The nanobody covered a patch of the DUF6630 domain-containing protein from Duganella made of a helix with exposed nonpolar side chains, the strand that followed it, and a rim of acidic residues. All structures were modelled, and every change in binding came from a computed assessment of those interfaces, with nothing measured.

Target sequence: MFKRLFGLISPPPAAPLPPPSDLLSDEGYARYKAGASGLTRLITRHLGEQESERLVRHVEAKYDSSGPTNIDEICWLFYDAMLDDEGQRRGQWFMLQVDWKASEEVAWQVQEMLAARGIEPVWQWDHEGKTVMQGLRDLSHWLASRPLSLLMVDYDTDSYYALIMETASVGQTITLGWEAGVKILGFEDFAATQGEE

Starting nanobody: QVQLQESGGGLVQAGGSLRLSCTTSGRTDSIYFISWFRQAPGEEREFVGAIIVSEGNTYYADSVKGRFTISRDNAKNTFYLQMNSLKTEDTAVYYCAALADSPKRSSLFDIYWGQGTQVTVSS

Predicted complex (target, then binder):
Amino acid sequence: MFKRLFGLISPPPAAPLPPPSDLLSDEGYARYKAGASGLTRLITRHLGEQESERLVRHVEAKYDSSGPTNIDEICWLFYDAMLDDEGQRRGQWFMLQVDWKASEEVAWQVQEMLAARGIEPVWQWDHEGKTVMQGLRDLSHWLASRPLSLLMVDYDTDSYYALIMETASVGQTITLGWEAGVKILGFEDFAATQGEE
Amino acid sequence: QVQLQESGGGLVQAGGSLRLSCTTSGRTDSIYFISWFRQAPGEEREFVGAIIVSEGNTYYADSVKGRFTISRDNAKNTFYLQMNSLKTEDTAVYYCAALADSPKRSSLFDIYWGQGTQVTVSS
Repeated sequence: MFKRLFGLISPPPAAPLPPPSDLLSDEGYARYKAGASGLTRLITRHLGEQESERLVRHVEAKYDSSGPTNIDEICWLFYDAMLDDEGQRRGQWFMLQVDWKASEEVAWQVQEMLAARGIEPVWQWDHEGKTVMQGLRDLSHWLASRPLSLLMVDYDTDSYYALIMETASVGQTITLGWEAGVKILGFEDFAATQGEE
Repeated sequence: QVQLQESGGGLVQAGGSLRLSCTTSGRTDSIYFISWFRQAPGEEREFVGAIIVSEGNTYYADSVKGRFTISRDNAKNTFYLQMNSLKTEDTAVYYCAALADSPKRSSLFDIYWGQGTQVTVSS
């Protein structure tokens, strides 16, 4: 599983990371690209090998086209790849993306994400008069009775980003996230950073 | 600003047990997540397991579930990897890594690695 994440020659353990410059070195950039590939493969594996590999190749192509950039912008490439015209598709939805003011978008995206995992999408949530965070909290409680967890992708924007993962995969997902420069948190830890909207 | 030091590696017979330690120092209150990786000669680095520091929840790779356990001792700023029922395929250099809140980048973690400790399982 992790071979592709670390397809580069293993970095020396405990070595200082490259200088904390705004622009990544070629080596640092290649490591983030490999992390993004591994993360993409993990969070999309339930979609089947063909679709997962398509998305992996798409994210890799996005990184190859960009070339090295600064670390504050590296995660943008990942999100752009997942959410652009060649990214995730209806019927194979894996990442929630909802503008903070668009609570009406929560239910359909969650229902598609559950359906894509072969899970009966019986979660019902009425958005009327409610915030996106209230919907995500309701979802997190609902998932607790299943071997599933809601993971938030903390990408300081006007939108919320979330994944539904097997609970057994949470540690692996968070780890691959940080290898990709993508800050992934459990729902309660994320809510704490937001002051619970 | 976080330092990690692994210890406790060594030579052990298959079926035996070993406990690794990851001692943290520096800005230890900023650590969100501790994970263990391993790397065998000629292989890619492999995720082993992890602990979310605030909640204590642990997670394990399928290859080690039921055999390995992560725990912590807050008084010593130390995390442990207890490895039981060891197999020859567990032979590797084991690393701990810490994800800590970045003072420079609110949307990213700072990443710190230990130096690694060798575990050799003989048949």

Residues were numbered sequentially along each chain, without an antibody numbering scheme. All swaps were made in the nanobody's binding loops, CDR1 to CDR3. Each mutant was built on and compared with the current lead, the best design so far, which at first was the starting nanobody.

## Ser54His/Ile111Arg

Ser54 in CDR2 hydrogen-bonded to target Asp189, and Ile111 in CDR3 lay against target Trp178. The double mutant ranked worse and was set aside. It had no reliable modelled pose, so its contacts were unknown. Losing the small hydroxyl, or placing a charge at a nonpolar contact, could have been responsible.

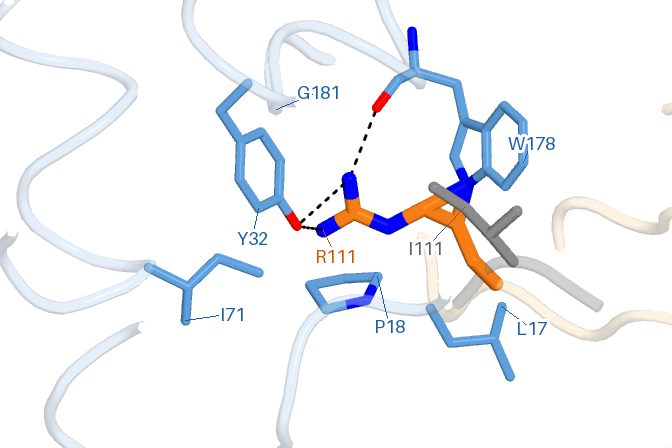
Ile111Arg near target Leu17, Ile71 and Trp178, with the old side chain gray, the new one orange and target residues blue. In every panel, a dashed line is a polar contact in that particular model; a bond that most other predictions lack is treated as absent in the text.

## Ala50Lys/Asp101Arg

Ala50 in CDR2 grazed target Gly171, while Asp101 in CDR3 formed a salt bridge with target Lys183. This mutant was predicted to bind worse, and its placement was uncertain. Arginine may have turned attraction to target Lys183 into repulsion, or the new lysine may have lacked room beside the helix.

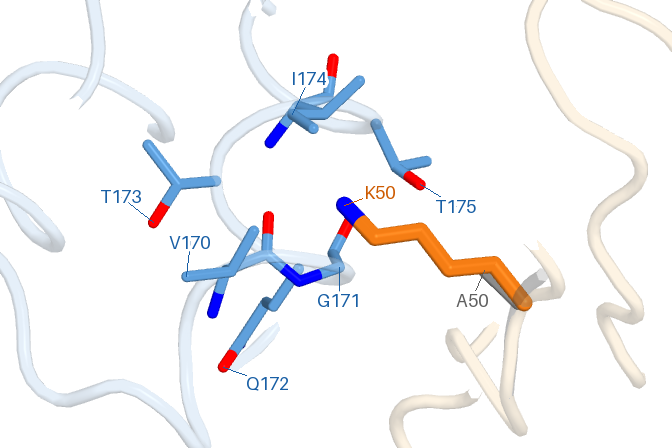
Ala50Lys, laid onto the earlier design's pose, near target Val170, Gly171 and Ile174.

## Leu99Trp

Leu99 in CDR3 was one of several side chains gathered around target Trp178. Swapping it for tryptophan ranked worse. No dependable structure emerged, but both residues are hydrophobic, which suggested that the size or shape of the double ring was the problem.

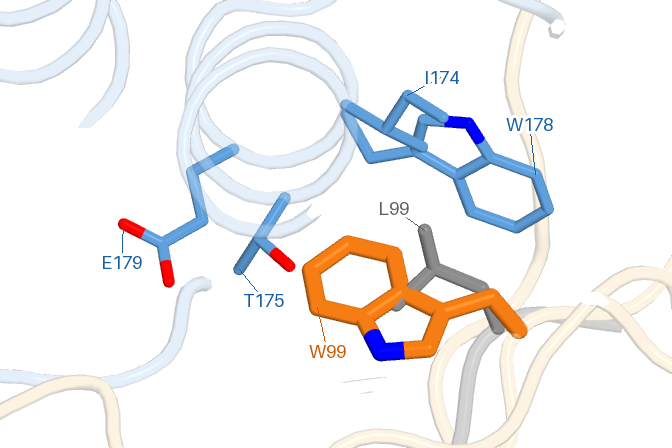
Leu99Trp beside target Ile174, Thr175 and Trp178.

## Phe33Ile/Ser107Ala

Phe33 in CDR1 covered Gly171, Ile174 and Thr175 on the target helix. Ser107 in CDR3 only brushed target Asp154 and Lys183. The mutant ranked about the same, and neither swap was kept.

In a shifted pose, Ile33 retained only target Ile174, and Ala107 made glancing contacts. Nanobody Ser35 gained a hydrogen bond to target Thr175, while some packing was lost elsewhere. A smaller hydrophobic residue seemed tolerable at position 33, although the second swap could have masked a cost.

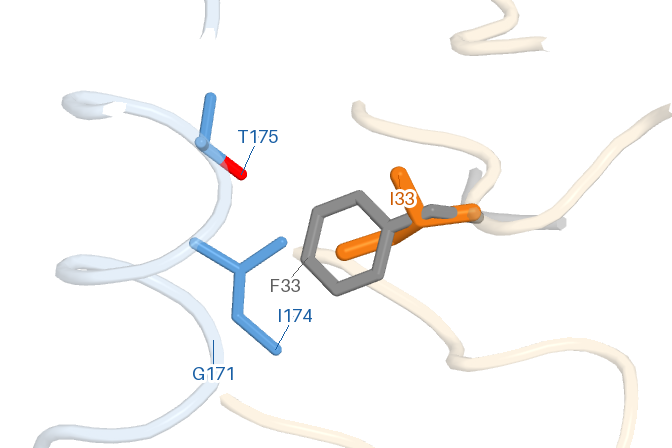
Phe33Ile with target Gly171, Ile174 and Thr175.

## Ser54Tyr

Ser54, the hydrogen-bond partner of target Asp189, was next changed alone. With tyrosine there, the nanobody was predicted to bind worse and could not be placed with confidence. Tyrosine carries its hydroxyl much farther from the backbone, so the site may have needed a short side chain, a reading that also fitted the histidine mutant.

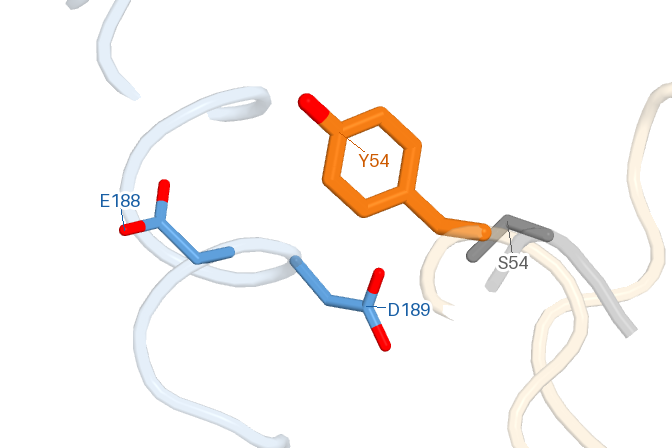
Ser54Tyr near target Glu188 and Asp189.

## Tyr59Leu

Tyr59 in CDR2 rested on target Val170 and Gly171. The leucine mutant ranked worse and gave no trustworthy pose. Glycine leaves a flat spot on a helix, and an aromatic ring probably covered that spot better than a branched side chain could.

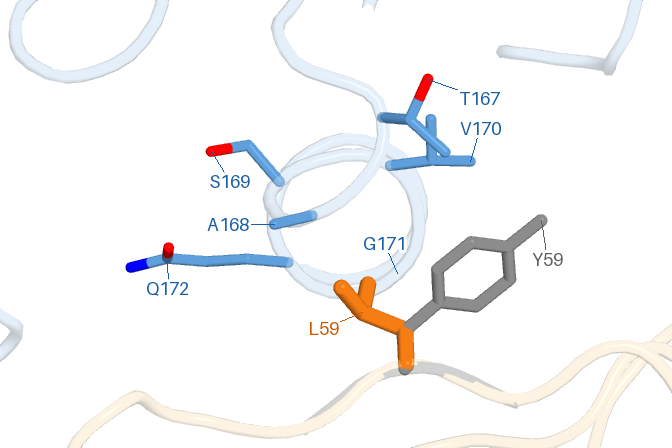
Tyr59Leu, laid onto the earlier design's pose, near target Thr167, Val170 and Gly171.

## Phe33Ser/Leu108Tyr

Phe33 lay across the target helix, and Leu108 in CDR3 nestled against target Ile71 and Gly181. Together the swaps were predicted to bind worse, with no clear binding geometry. Serine may have removed needed nonpolar surface, or tyrosine may have crowded its site; the two effects could not be separated.

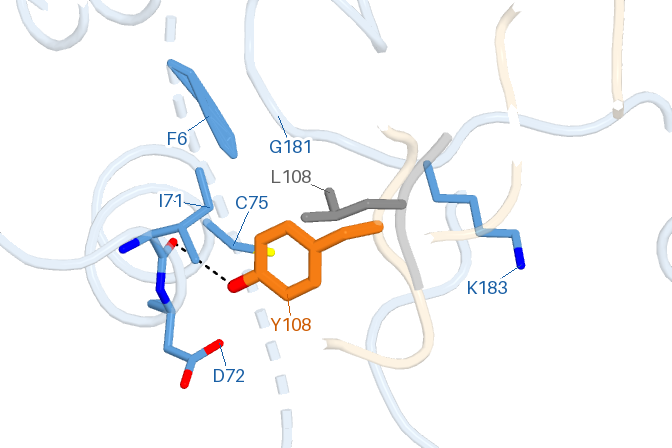
Leu108Tyr among target Ile71, Asp72, Gly181 and Lys183.

## Ala97Phe/Leu99Ile

Ala97 and Leu99 in CDR3 both touched target Trp178. Enlarging one and moving the branch point of the other gave a mutant that ranked worse. Its pose was too uncertain to interpret, but as with Leu99Trp, the space around the target's tryptophan may not have accepted the new bulk or shape.

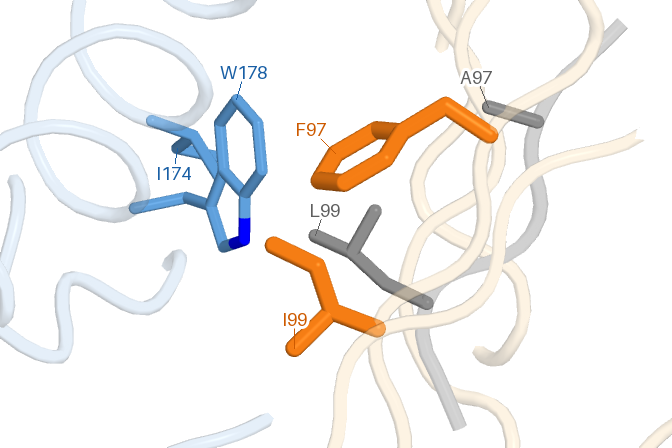
Ala97Phe/Leu99Ile beside target Ile174 and Trp178.

## Ser106Lys

Ser106 in CDR3 made a backbone hydrogen bond to target Lys183. The lysine mutant ranked far better and became the current lead.

Lys106 kept that bond and also packed against target Asp156. A long, positive side chain plausibly suited this acidic rim, although no salt bridge appeared. The pose also shifted, parting nanobody Arg45 from target Pro11 and nanobody Ala97 from target Trp178, so the new contact may have been only part of the explanation.

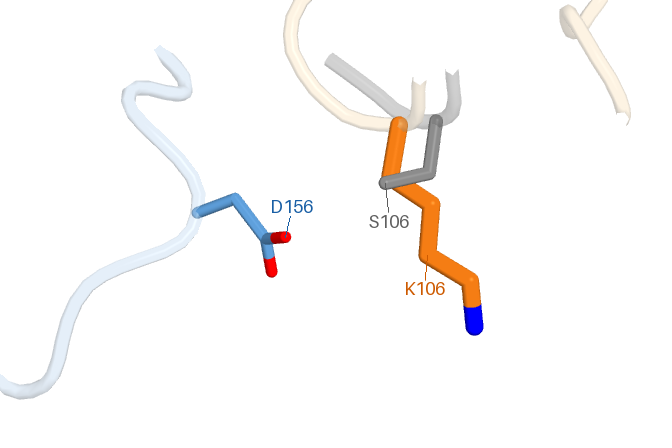
Ser106Lys with target Asp156.

## Ser107Ala/Ile111Ala

In the current lead, Ser107 skimmed target Cys75, Asp154, Tyr155 and Lys183, while Ile111 leaned on target Trp178. The double alanine mutant was predicted to bind better, and both swaps were carried forward with Lys106.

Ala107 settled against target Tyr155, and Ala111 still reached target Trp178. Trading a loosely engaged hydroxyl for nonpolar packing may have helped, as may trimming position 111, but neither swap could be credited alone.

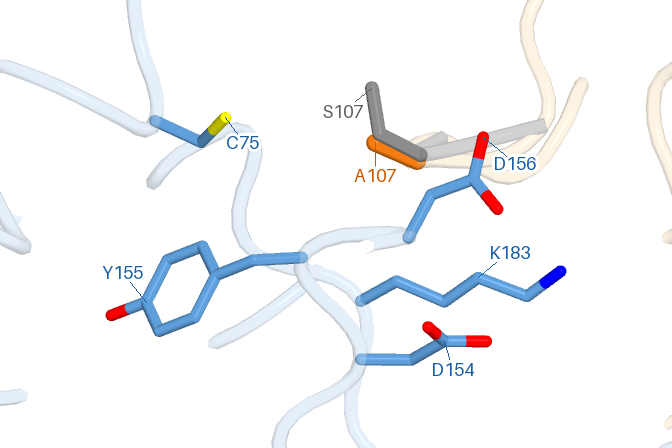
Ser107Ala near target Cys75, Asp154, Tyr155 and Lys183.

## Tyr59Val

The ring of Tyr59 still sat over target Val170 and Gly171. With valine in its place, the mutant ranked far worse.

Val59 touched target Gly171 and Gln172 in a shifted pose. In CDR1, Tyr32 lost its packing on target Ile174 and its hydrogen bond to the backbone of target Gly186, and Phe33 left target Gly171. Taken with the leucine result, this suggested that the ring helped to seat the neighboring loop as well as its own.

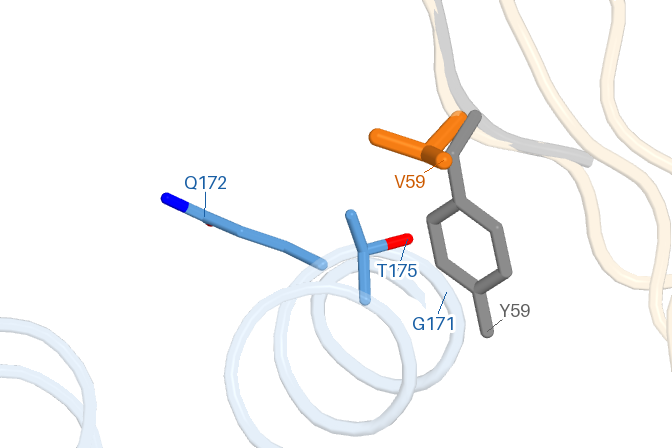
Tyr59Val, with the old binder laid onto the new pose, near target Gly171, Gln172 and Thr175.

## Arg105His

Arg105 in CDR3 formed salt bridges with target Asp22 and Asp72 and lay along target Ile71 and Asp72. Predicted binding was essentially unchanged by histidine, so the current lead stayed.

His105 hydrogen-bonded to target Asp72. Nanobody Phe47 and Tyr59 gained contacts with target Gly171 and Thr167, respectively, which may have helped to offset the lost salt bridges. Nanobody Lys106 also left target Asp156, suggesting that this contact was not indispensable.

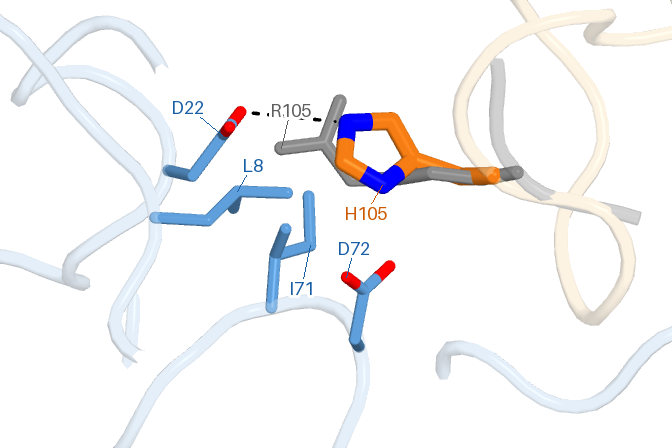
Arg105His with target Asp22, Ile71 and Asp72.

## Glu55Ser/Arg105Asn

Glu55 in CDR2 sat near the like charge of target Asp189, and Arg105 paired with target Asp22 and Asp72. Making both neutral gave a mutant that ranked worse.

Ser55 had no lasting target contact, Asn105 scarcely reached target Asp72, and Lys106 again parted from target Asp156. Unlike histidine, asparagine supplied no hydrogen bond in place of the salt bridges, which probably outweighed any relief of repulsion at position 55.

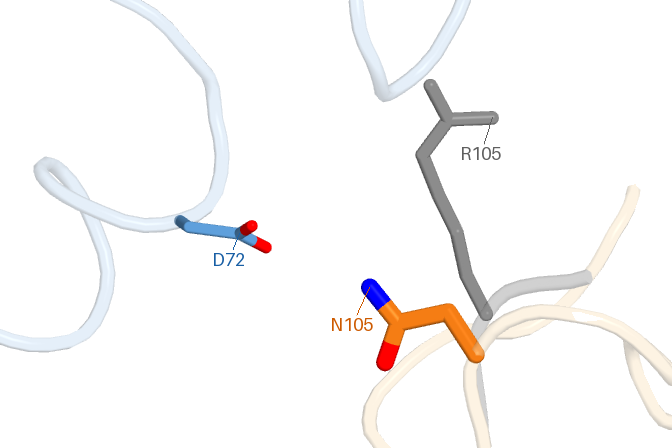
Arg105Asn, with the old binder laid onto the new pose, near target Asp72.

## Phe33Tyr/Ile52Val

Phe33 pressed on target Gly171 and Ile174, and Ile52 in CDR2 shared the Ile174 contact. The mutant was predicted to bind far worse.

Tyr33 kept its packing and hydrogen-bonded to target Thr175 and the backbone of target Gly171. However, the pose moved, Val52 lost target Ile174, and nanobody Tyr32 lost its hold on target Ile174 and Gly186. The added hydrogen bonds apparently did not repay those losses, and either swap could have caused the shift.

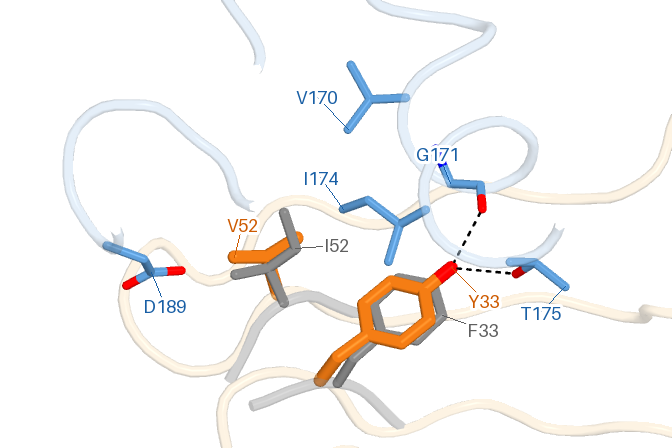
Phe33Tyr/Ile52Val near target Gly171, Ile174, Thr175 and Asp189.

## Phe33Asn

This swap put a small amide in place of the ring that covered target Gly171 and Ile174. The mutant ranked far worse. Asn33 made only a faint contact with target Ile174, and nanobody Ile52 lost its packing there too. The phenylalanine therefore seemed to support a hydrophobic cluster that a short polar residue could not maintain.

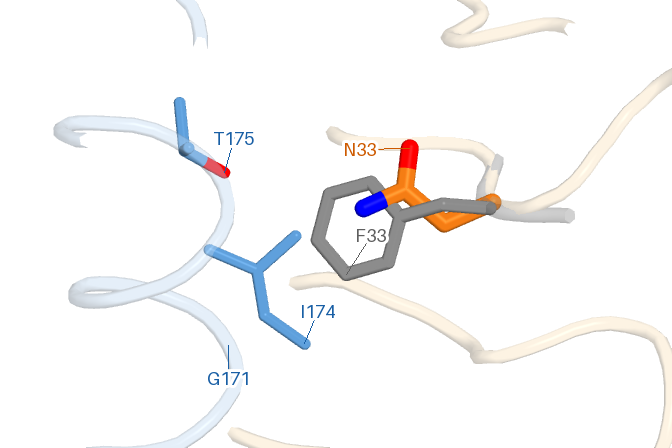
Phe33Asn with target Gly171, Ile174 and Thr175.

## Glu55Asp/Ala107His

Glu55 remained close to the negative charge of target Asp189, and Ala107 rested on target Tyr155. This mutant was predicted to bind better and became the current lead.

The shorter Asp55 made no persistent target contact, while His107 kept the packing on target Tyr155 and added a hydrogen bond to target Asp72. Nanobody Phe47 also reached target Gly171, and Tyr59 reached target Thr167. Reduced repulsion and the new bond were both plausible contributors, but neither swap was tested alone.

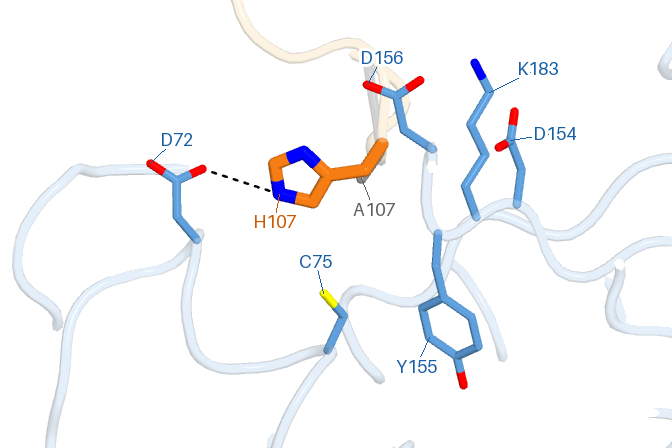
Ala107His among target Asp72, Cys75 and Tyr155.

## Ile52Leu

Ile52, which abutted target Ile174, was exchanged for its isomer leucine. The mutant ranked worse. Leu52 only grazed target Ile174 and Asp189, although nanobody Phe109 gained contact with target Leu185. Valine had also lost this packing, so the site probably favored both the length and the branching of isoleucine.

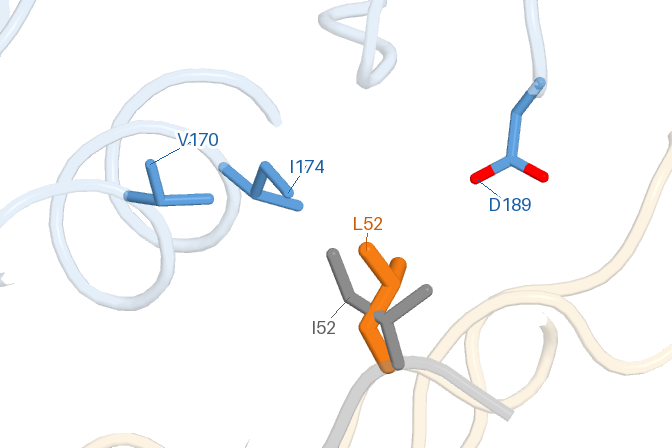
Ile52Leu near target Val170, Ile174 and Asp189.

## Phe33Gln

Phe33, still against target Gly171 and Ile174, was swapped for a longer amide than before. The mutant was predicted to bind far worse. Gln33 touched target Ile174 and hydrogen-bonded to target Thr175, and nanobody Tyr32 gained a hydrogen bond to target Asp189. Polar contacts again appeared to be a poor substitute for hydrophobic cover on this helix.

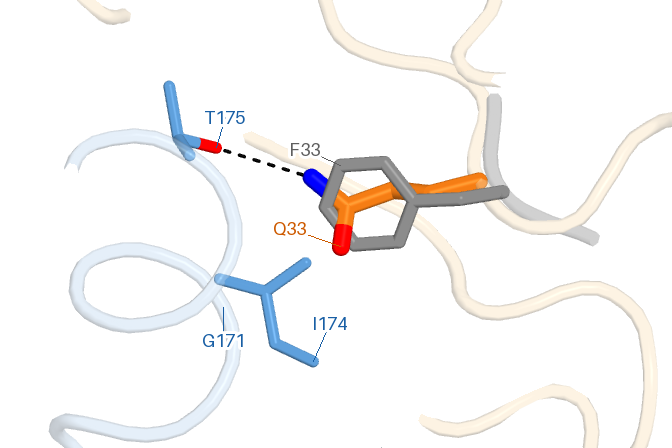
Phe33Gln with target Gly171, Ile174 and Thr175.

## What the predictions favored

The best design carried Glu55Asp/Ser106Lys/Ser107His/Ile111Ala relative to the starting nanobody. It ranked far better than the start, and its interface was modelled with confidence.

Final nanobody: QVQLQESGGGLVQAGGSLRLSCTTSGRTDSIYFISWFRQAPGEEREFVGAIIVSDGNTYYADSVKGRFTISRDNAKNTFYLQMNSLKTEDTAVYYCAALADSPKRKHLFDAYWGQGTQVTVSS

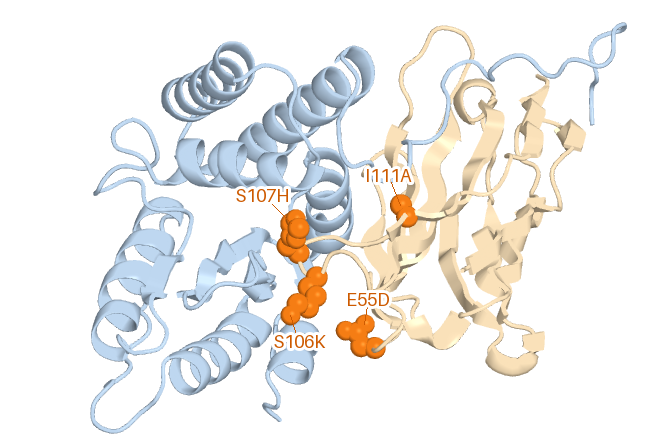
The final complex, with the target pale blue, the nanobody pale orange and the side chains that differ from the start as orange spheres.

The predictions favored a closely fitted hydrophobic face over the target helix: phenylalanine at nanobody position 33, isoleucine at 52 and tyrosine at 59, covering target Val170, Gly171 and Ile174, with nanobody Tyr32 alongside. Around target Trp178, they favored modest nonpolar side chains, leucine at 99 and alanine at 111.

At the acidic rim, they favored positive charges and hydrogen-bond donors. Lysine at nanobody position 106 gave the clearest predicted gain, arginine or histidine served at 105, and a small serine suited 54. Histidine at 107 and aspartate at 55 were favored as a pair.

The swaps to avoid were polar residues at nanobody position 33, branched aliphatic residues at 59, a reshaped side chain at 52, and added bulk at 54 or 99. Larger residues at 50, 97 and 108, arginine at 101 or 111, and asparagine at 105 were also suspect, though tested only in pairs. On the helix, extra hydrogen bonds did not make up for lost nonpolar fit in the predicted ranking.